# Side chains at the interface of a nanobody and a bacterial MerR family regulator

The target is a MerR family transcriptional regulator from Bacteria.

Target sequence: MAYYSIGDVAERCGINPVTLRAWQRRYGLLKPQRSEGGHRLFDEEDIQRIEEIKRWISNGVPVGKVKSITGNHQPGYGR

Starting nanobody, numbered sequentially from its first residue: QVQLVETGGGLVQAGGSLRLSCATSGFNFIFEPFGWYRQAPGKERELVASIDSSGSTTYADSVKGRFTISRDNAKNTISLEMNSLKPDDTAVYYCNIGDGEEPDPENWGQGTQVTVSS

In silico complex, binder last:
Amino acid sequence: MAYYSIGDVAERCGINPVTLRAWQRRYGLLKPQRSEGGHRLFDEEDIQRIEEIKRWISNGVPVGKVKSITGNHQPGYGR
Amino acid sequence: QVQLVETGGGLVQAGGSLRLSCATSGFNFIFEPFGWYRQAPGKERELVASIDSSGSTTYADSVKGRFTISRDNAKNTISLEMNSLKPDDTAVYYCNIGDGEEPDPENWGQGTQVTVSS
Repeated sequence: MAYYSIGDVAERCGINPVTLRAWQRRYGLLKPQRSEGGHRLFDEEDIQRIEEIKRWISNGVPVGKVKSITGNHQPGYGR
Repeated sequence: QVQLVETGGGLVQAGGSLRLSCATSGFNFIFEPFGWYRQAPGKERELVASIDSSGSTTYADSVKGRFTISRDNAKNTISLEMNSLKPDDTAVYYCNIGDGEEPDPENWGQGTQVTVSS
């Protein structure tokens, strides 16, 4: 299982680390693992989740409403 | 690549108004929160107002009711409308990516000076 730091994910996904932390902390949209030192570790599923969040925001959904739309399901994956 | 450029500062009488603008480029604006910060002589830089990607705002108690932060996703700009200005508002004002306590330390611009005379 490959894991990525928040800096790696920010660069790959084009989302500032501050924003990724807010998506987890404030909106509950992400649940990355934690290292022994307490740093967030993201896997490929987390990255796919970030891209899904970006798609909803790009389509005009307020970030605060993304969780209620997506839940724990991925209805219409890729849309 | 990432650029944030502040404009709109100046000298104004107490009770006056100014509108600051932050032109941005080089990143995915619609996903990012922003803040306006200020630094007065001899003081630490402090958050004045913030706005997230959904348009939700926060304000420092010292400016609440007098300042309004806004964003324009079509123009990739953030603005700060400042009304009822006081001499204590005198500072260099900066915009940056980030919400609240953790601005991006690598993206500070030159800022724009606001001077409020009594």

None of the binders described here has been made or tested; the structures are computed and every effect on binding is a prediction.

## The CDR3 turn and the CDR2 tip

The first variant carries a single mutation, Gly98→Pro, in the middle of CDR3. It is predicted to be severely damaging. In the baseline, Gly98 only brushes the target's Val18, so little direct contact is at stake. With proline there, the model cannot place the residue reliably against the target. A likely reason is that the loop needs glycine's flexibility, which proline's ring removes. The starting design remains the baseline.

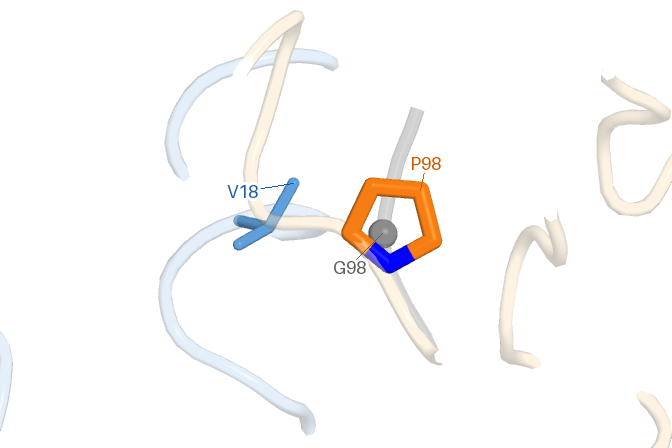
Close-up of Gly98→Pro laid onto the earlier design's pose, with the old side chain in gray, the new one in orange and the target's Val18 in blue. Throughout, dashed lines are the polar contacts of just the one model drawn; the description keeps to bonds found in a majority of the models.

The next variant is Ser54→Thr, in CDR2. Predicted affinity decreases, plainly but not drastically. Ser54 rests against the target's Pro62, in a loop, and threonine keeps that same contact. The contacts therefore do not explain the loss, and serine stays.

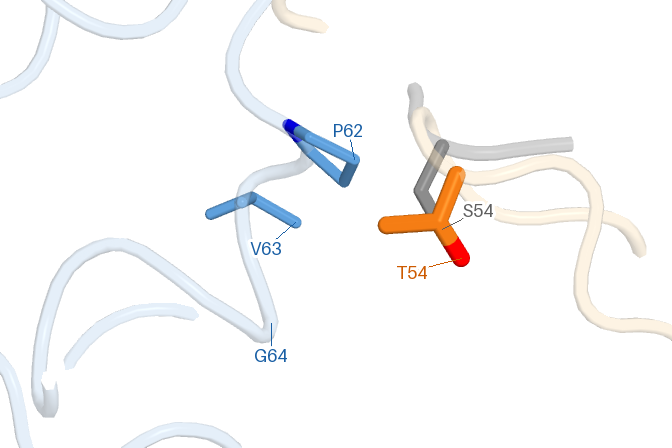
Close-up of Ser54→Thr near the target's Pro62, Val63 and Gly64.

## CDR1 and CDR2 over the Thr19–Tyr27 helix

Pro33→Leu/Ser53→Ala pairs a mutation in CDR1 with one in CDR2. The pair is predicted to be strongly advantageous. Pro33 touches only Thr19 on the target's helix, whereas Leu33 reaches Thr19, Ala22 and Arg26. Position 53 changes less: serine grazes the target's Val63, and alanine grazes Ile57 and Val63. Nearby, the binder's Asp52 now packs against Val63 and its Glu102 against Arg21, while the salt bridge from Asp99 moves from Arg26 to Arg25. The larger nonpolar side chain at 33 probably covers the helix better, though the two mutations are not separated. Both are carried forward in the new baseline.

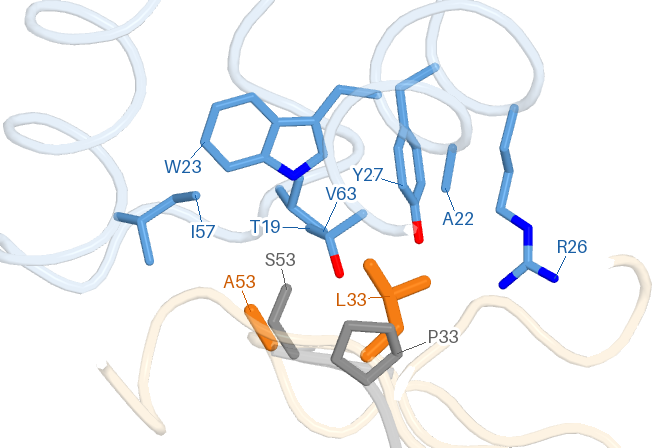
Close-up of Pro33→Leu/Ser53→Ala with the target's Thr19, Ala22, Trp23, Arg26, Tyr27, Ile57 and Val63.

Glu32→Tyr/Asp52→Gly changes an acidic residue in each of the same two loops. Predicted affinity decreases sharply. In the baseline, Glu32 hydrogen-bonds to the backbone of the target's Asn16 and to Thr19, and packs on both residues. Asp52 hydrogen-bonds to Tyr27 and packs on it and on Val63. Neither replacement settles into a dependable position in the model. Losing two acidic hydrogen-bonding partners together is a plausible cause, but their shares cannot be told apart. The baseline is unchanged.

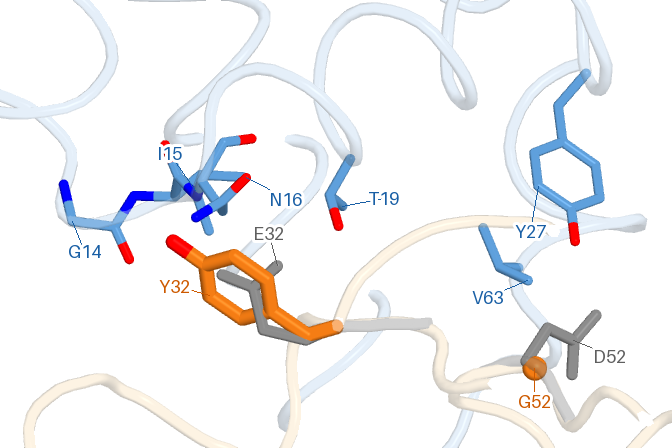
Close-up of Glu32→Tyr/Asp52→Gly laid onto the earlier design's pose, with the target's Gly14, Ile15, Asn16, Thr19, Tyr27 and Val63.

## CDR3 between Asn16 and Arg25

Glu102→Asp shortens an acidic side chain in CDR3. The mutation is predicted to be tolerated, with affinity about the same. Glu102 packs on the target's Val18 and Arg21 and forms salt bridges with Arg21 and Arg25. Asp102 keeps the contact with Val18 and the salt bridge with Arg21, but loses the rest. Retaining the negative charge opposite Arg21 may be what matters most here. With no gain, glutamate stays in the baseline.

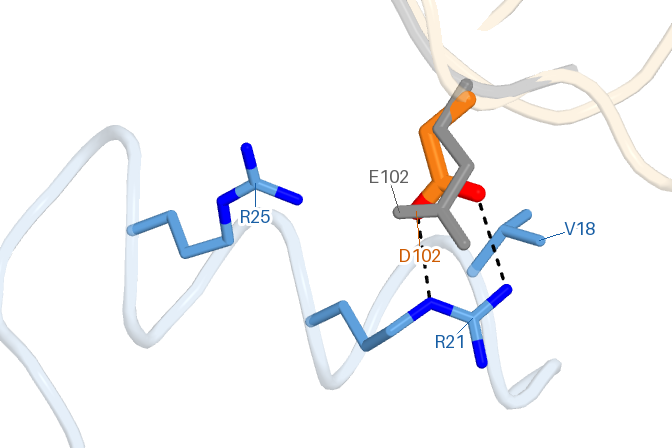
Close-up of Glu102→Asp with the target's Val18, Arg21 and Arg25.

Ile97→Arg, also in CDR3, puts a long, positively charged side chain in place of a nonpolar one. This is predicted to be highly damaging. Ile97 packs on the target's Asn16 and Val18; Arg97 keeps Asn16 but loses Val18. The binder's Glu32 also stops packing on Asn16 and Thr19, while its Ile30 gains a contact with Ser58. The charge is probably a poor substitute for a greasy side chain beside Val18. Isoleucine is retained.

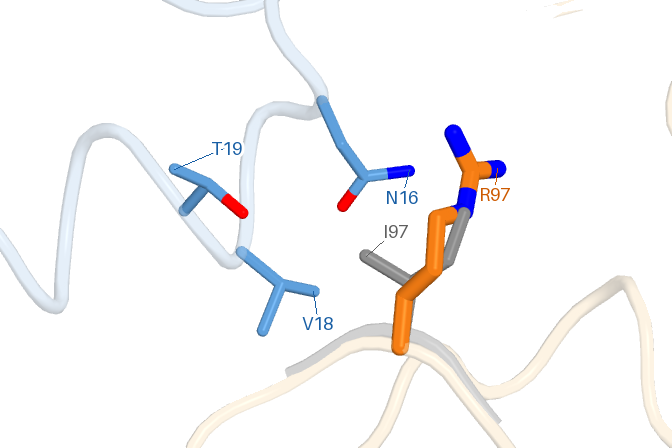
Close-up of Ile97→Arg with the target's Asn16, Val18 and Thr19.

## Phe31 and its neighbors

In Phe31→Asp/Asp52→Val, CDR1 gains an acid and CDR2 loses one. A steep drop in affinity is predicted. Phe31 packs on the target's Ile15, Lys54 and Ile57, while Asp52 hydrogen-bonds to Tyr27 and packs on it and on Val63. The model finds no reliable placement for either new side chain. An acid is a poor match for the largely nonpolar patch under Phe31, and valine's side chain cannot hydrogen-bond to Tyr27; either change could contribute. The baseline stands.

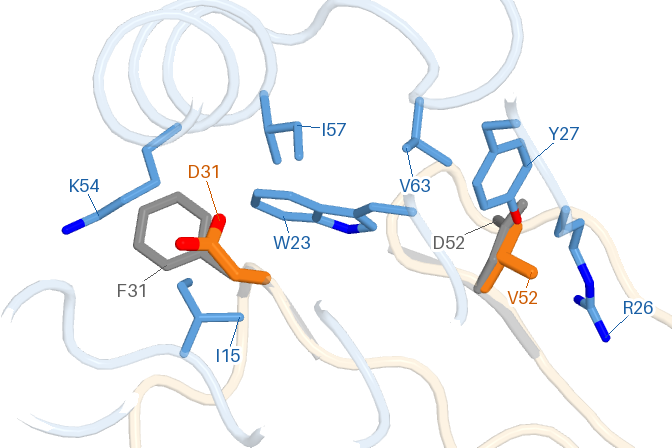
Close-up of Phe31→Asp/Asp52→Val laid onto the earlier design's pose, with the target's Ile15, Trp23, Arg26, Tyr27, Lys54, Ile57 and Val63.

Phe31→Val/Gly98→Asp combines a smaller nonpolar residue in CDR1 with an acid in CDR3. It, too, is predicted to be severely damaging. Val31 still touches Ile15, Lys54 and Ile57, and Asp98 packs on the target's Val18, which Gly98 only brushed. Elsewhere, the binder's Asn28 loses its hydrogen bond to the backbone of Gly14, Glu32 its packing on Thr19, and Asp104 its hydrogen bond to Asn16. Valine may fill the patch less fully than phenylalanine's ring, but the pair leaves the cause open. Neither mutation is kept.

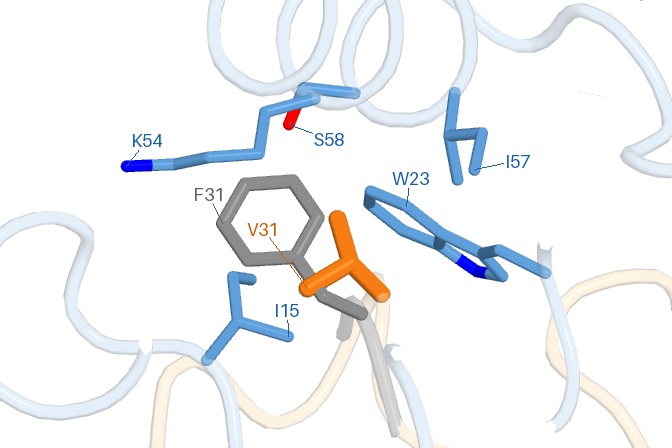
Close-up of Phe31→Val with the target's Ile15, Trp23, Lys54, Ile57 and Ser58.

## Acidic residues facing Arg25 and Arg26

Thr58→Asp is a single mutation at the far end of CDR2. It is predicted to be advantageous, by a clear margin. Thr58 has no lasting contact with the target, whereas Asp58 forms a salt bridge with Arg26. Asp99 of the binder also regains its salt bridge with Arg26 while keeping the one with Arg25. Opposite charges offer a simple explanation, and because nothing else was changed, the gain belongs to this mutation. Asp58 joins the baseline.

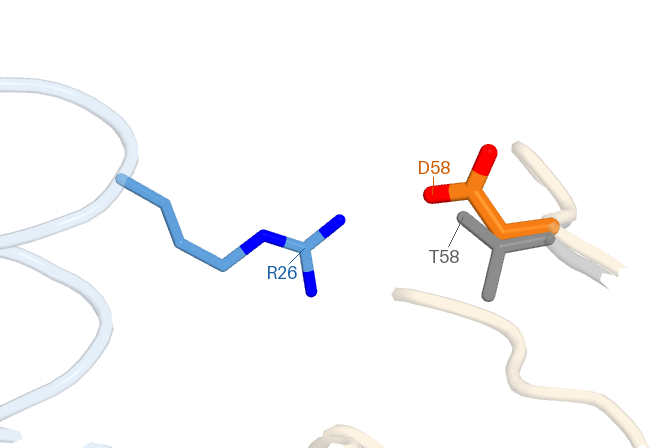
Close-up of Thr58→Asp with the target's Arg26.

Leu33→Thr/Asp99→Trp alters CDR1 and CDR3 together. Predicted affinity falls steeply. Leu33 packs on Thr19, Ala22 and Arg26, but Thr33 holds no lasting contact. Trp99 packs on Val18, Thr19, Ala22, Arg26 and Tyr27 and hydrogen-bonds to Thr19, yet the salt bridges from Asp99 to Arg25 and Arg26 are gone. The binder's Asp58 loses its salt bridge with Arg26, and Asp52 its contacts with Tyr27 and Val63. The added aromatic contact apparently does not make up for the lost charge pairing and nonpolar packing. The baseline keeps Leu33 and Asp99.

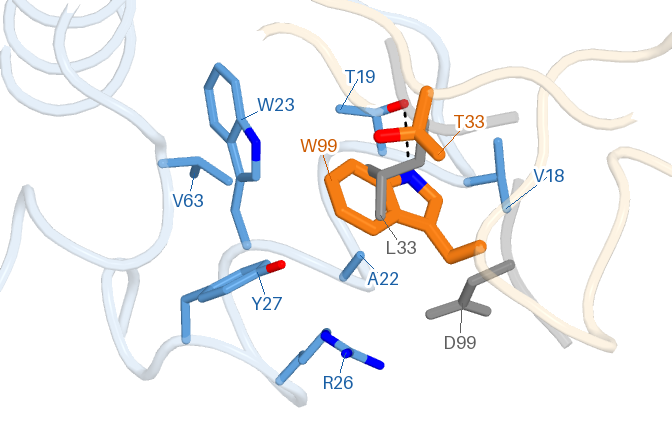
Close-up of Leu33→Thr/Asp99→Trp with the target's Val18, Thr19, Ala22, Trp23, Arg26, Tyr27 and Val63.

Ser54→Met/Asp99→Glu places a longer side chain in both CDR2 and CDR3. The result is predicted to be strongly damaging. Met54 touches Ile57, Gly60, Val61 and Pro62, where Ser54 touched only Pro62. Glu99, however, pairs with Arg26 alone, while Asp99 pairs with both arginines. The salt bridge from Asp58 to Arg26 also disappears. Weaker charge pairing may outweigh the extra packing, though the variant does not isolate either mutation. Both original residues remain.

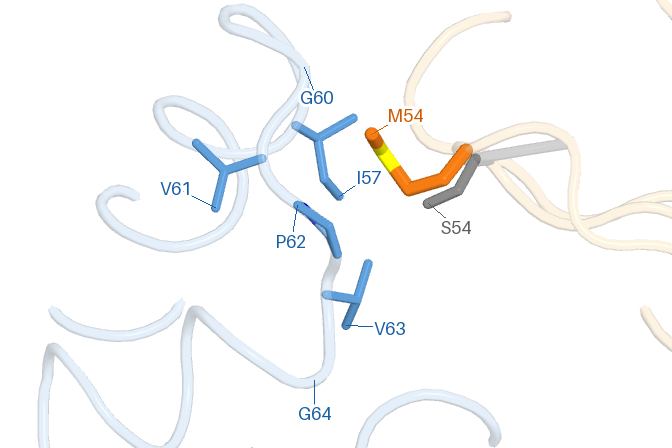
Close-up of Ser54→Met with the target's Ile57, Gly60, Val61, Pro62, Val63 and Gly64.

## Positions 53 and 97, at opposite ends of the site

Ala53→Trp/Ile97→Ala enlarges a CDR2 side chain and trims one in CDR3. A large loss of affinity is predicted. Trp53 packs on the target's Trp23, Tyr27, Leu29, Ile57 and Val63, a wide nonpolar surface that Ala53 barely reached. Ala97 gives up Asn16 and only grazes Val18. The binder also loses contacts from Glu32 to Thr19, Asp52 to Val63 and Ser54 to Pro62. The smaller side chain at 97 may cost more than tryptophan brings, but the pair cannot settle it. The baseline is not altered.

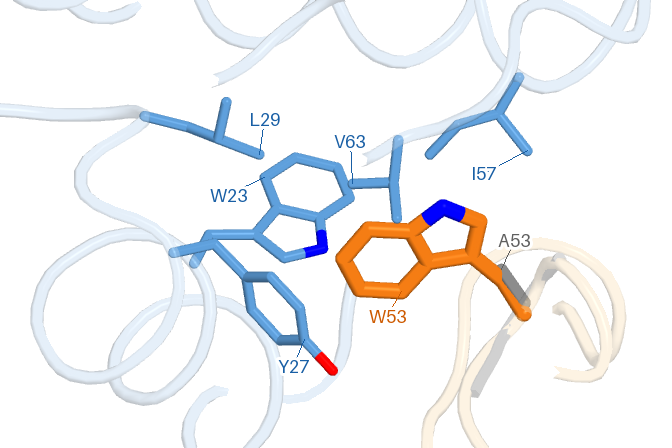
Close-up of Ala53→Trp with the target's Trp23, Tyr27, Leu29, Ile57 and Val63.

Ile97→Gln/Glu101→Gln introduces two neutral, polar residues in CDR3. The combination is predicted to be very damaging. Gln97 packs on Asn16 and Val18 and even hydrogen-bonds to Asn16, and Gln101 keeps the contact Glu101 has with Arg25. Glu102, by contrast, stops packing on Val18 and Arg21. A polar side chain may suit position 97 poorly despite its new hydrogen bond, but the contacts give no decisive answer. Isoleucine and glutamate stay.

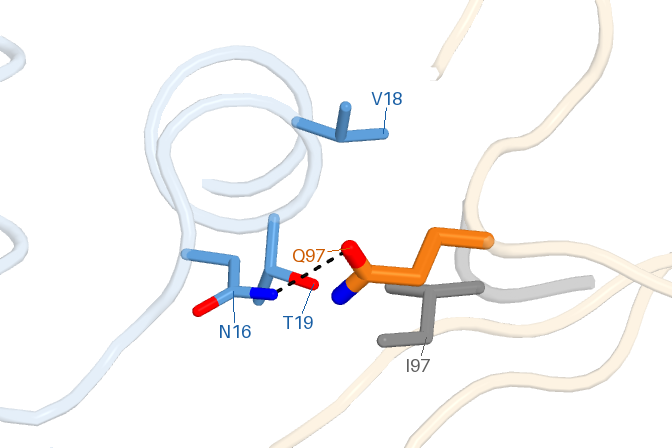
Close-up of Ile97→Gln with the target's Asn16, Val18 and Thr19.

## CDR1, CDR2 and CDR3 around the rim

Ser54→Lys/Asp99→Met introduces a positive charge in CDR2 and removes a negative one from CDR3. Predicted affinity decreases greatly. Ser54 had packed on Pro62, and Asp99 had bridged Arg25 and Arg26; the model places neither replacement with any certainty. Methionine cannot form those salt bridges, a likely part of the problem, while lysine's share is unknown. The baseline carries on as before.

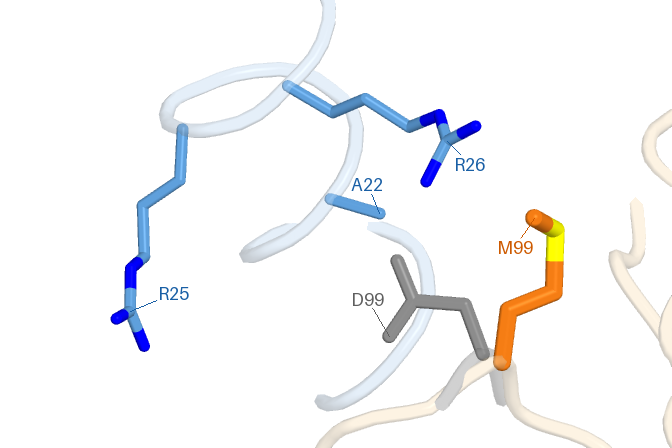
Close-up of Asp99→Met with the target's Ala22, Arg25 and Arg26.

Phe31→Ile/Ile97→Gly changes one nonpolar residue in CDR1 and another in CDR3. It is predicted to be profoundly damaging. Ile31 touches the same Ile15, Lys54 and Ile57 as Phe31, but Gly97 loses Asn16 and merely grazes Val18. Glu101 gains a salt bridge with Arg25, while Asn28 loses its hydrogen bond to the backbone of Gly14 and Asp58 its salt bridge with Arg26. Loss of nonpolar bulk at 97 and of the aromatic ring at 31 could both matter. Neither mutation is adopted.

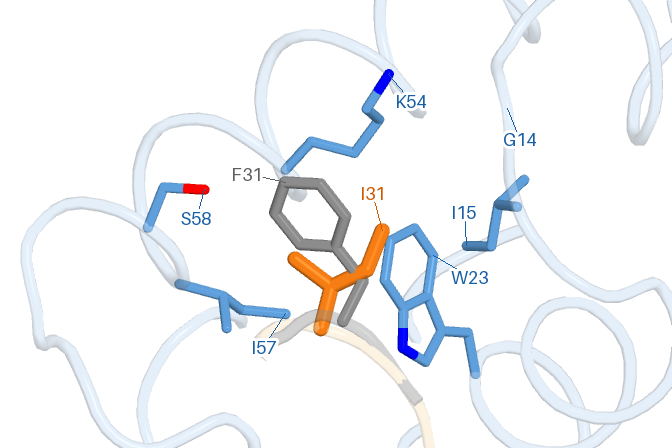
Close-up of Phe31→Ile with the target's Gly14, Ile15, Trp23, Lys54, Ile57 and Ser58.

Glu32→Asp/Ser54→Leu shortens an acid in CDR1 and adds a nonpolar side chain in CDR2. A severe fall in affinity is predicted. Asp32 keeps a hydrogen bond to Thr19 but loses Glu32's contacts with Asn16, including the hydrogen bond to its backbone. Leu54 spreads over Ile57, Gly60, Val61 and Pro62. The shorter acid probably reaches less of the target, and the wider packing at 54 does not rescue the pair. Glu32 and Ser54 are kept.

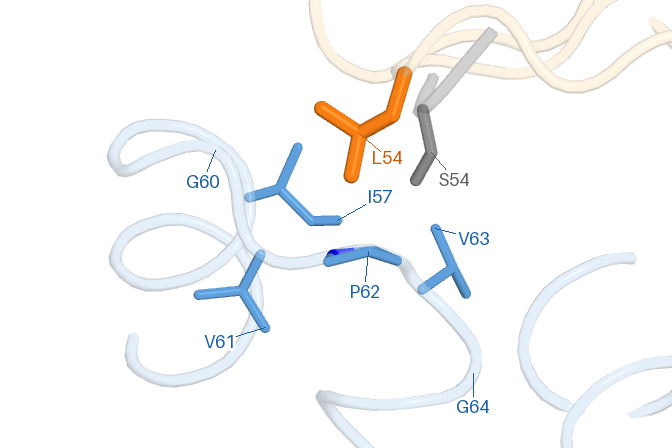
Close-up of Ser54→Leu with the target's Ile57, Gly60, Val61, Pro62, Val63 and Gly64.

## The Trp23–Tyr27 surface and the arginine side

Ala53→Met/Glu101→Phe puts larger nonpolar residues into CDR2 and CDR3. The pair is predicted to be advantageous, a clear improvement. Met53 packs on the target's Trp23, Tyr27 and Val63, where Ala53 only grazed Ile57 and Val63. Phe101 packs on Arg25, as Glu101 did, and Asp52 gives up its contact with Val63. Methionine's nonpolar reach is the more visible change, but the benefit cannot be assigned to it alone. Both mutations enter the baseline.

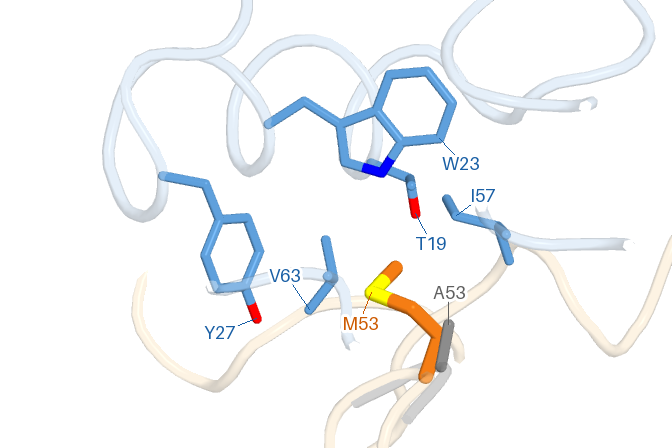
Close-up of Ala53→Met with the target's Thr19, Trp23, Tyr27, Ile57 and Val63.

Ser54→Gly/Asp99→Glu removes a side chain from CDR2 and lengthens one in CDR3. It is predicted to be extremely damaging. In this baseline Ser54 packs on Pro62 and hydrogen-bonds to the backbone of Val63; Gly54 only brushes Val63. Glu99 pairs with Arg25 but not Arg26, whereas Asp99 pairs with both. Phe101 also comes away from Arg25, and Glu102 no longer packs on Val18 or Arg21. Losses at both mutated positions are consistent with the result. The baseline holds.

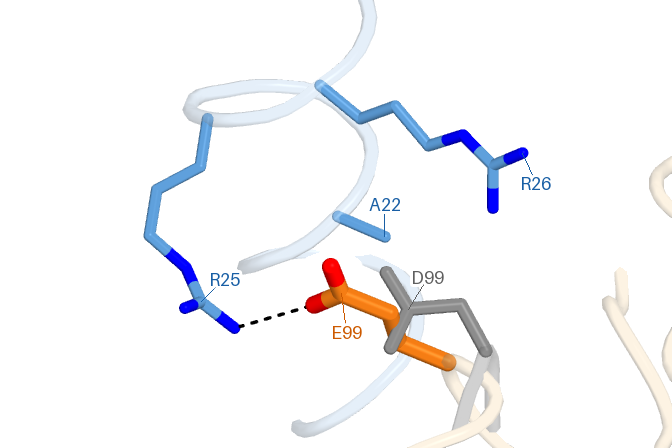
Close-up of Asp99→Glu with the target's Ala22, Arg25 and Arg26.

Ile30→Thr/Glu102→Phe makes CDR1 more polar and replaces an acid in CDR3 with an aromatic residue. Predicted affinity decreases drastically. Ile30 packs on the target's Ser58, while Thr30 just grazes Ile57. Phe102 packs on Arg25 but loses Val18, Arg21 and the salt bridge with Arg21. Hydrogen bonds from Asn28 to the backbone of Gly14 and from Asp104 to Asn16 vanish as well. Removing the negative charge beside Arg21 is a reasonable suspect, though Thr30 may contribute. Neither mutation is carried forward.

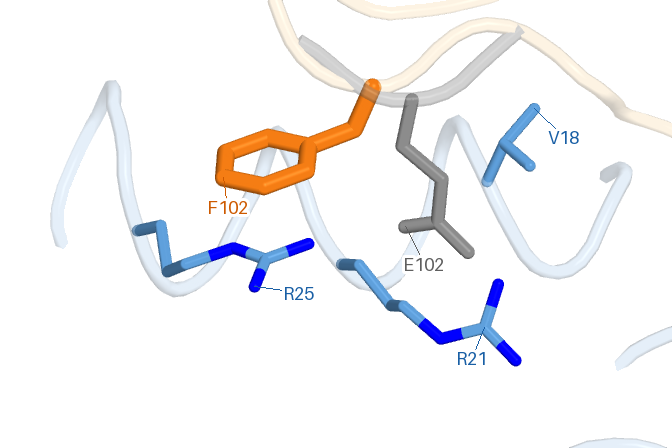
Close-up of Glu102→Phe with the target's Val18, Arg21 and Arg25.

## The complete interface

The best design overall is therefore the one with Met53 and Phe101. Relative to the start it carries Pro33→Leu, Ser53→Met, Thr58→Asp and Glu101→Phe, and its predicted affinity is much higher.

Final nanobody: QVQLVETGGGLVQAGGSLRLSCATSGFNFIFELFGWYRQAPGKERELVASIDMSGSTDYADSVKGRFTISRDNAKNTISLEMNSLKPDDTAVYYCNIGDGFEPDPENWGQGTQVTVSS

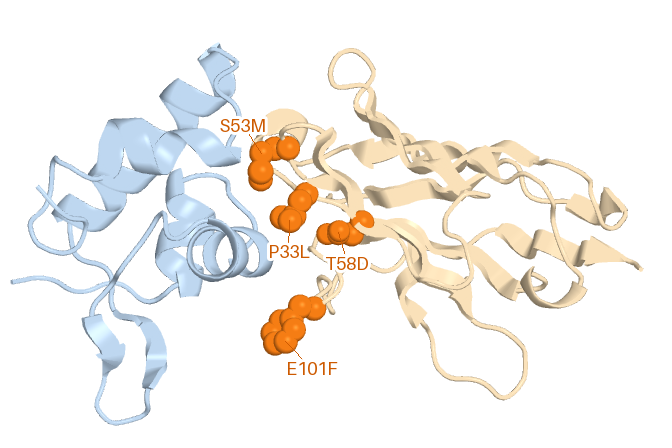
The whole final complex, with the target in pale blue, the binder in pale orange and the side chains that differ from the start as orange spheres.

## What this target wants from a binder

The predictions favor acids opposite the target's arginines. Asp58 is the clearest case, since it was introduced alone, although its salt bridge is not among the lasting contacts of the final complex. Asp99 pairs with both Arg25 and Arg26; glutamate, methionine and tryptophan all accompany large losses, always alongside another mutation. At 102, either acid serves about equally well, while phenylalanine appears only in a losing pair.

Nonpolar side chains are favored elsewhere. Leu33 covers Thr19, Ala22 and Arg26, and Met53 reaches Trp23, Tyr27 and Val63, though each arrived with a partner. Phe31 sits on Ile15, Lys54 and Ile57, and no substitute tried there, aliphatic or acidic, belongs to a successful variant. Ile97 appears to need both bulk and nonpolar character: arginine fails on its own, and glutamine, alanine and glycine fail in pairs.

Glu32 and Asp52 are best left as hydrogen-bonding acids, and Ser54 as a small polar residue. Only threonine was tested alone at 54, and it was worse. Gly98 should stay glycine, at least in preference to proline. Position 101 remains open, because phenylalanine was never separated from Met53.

The broadest caution concerns size. Tryptophan at 99 or 53, and methionine or leucine at 54, all touch more of the target within variants predicted to bind far worse. Extra contact is not a reliable guide here; the predictions favor keeping the charge pairs and hydrogen bonds while adding nonpolar reach at 33 and, probably, 53.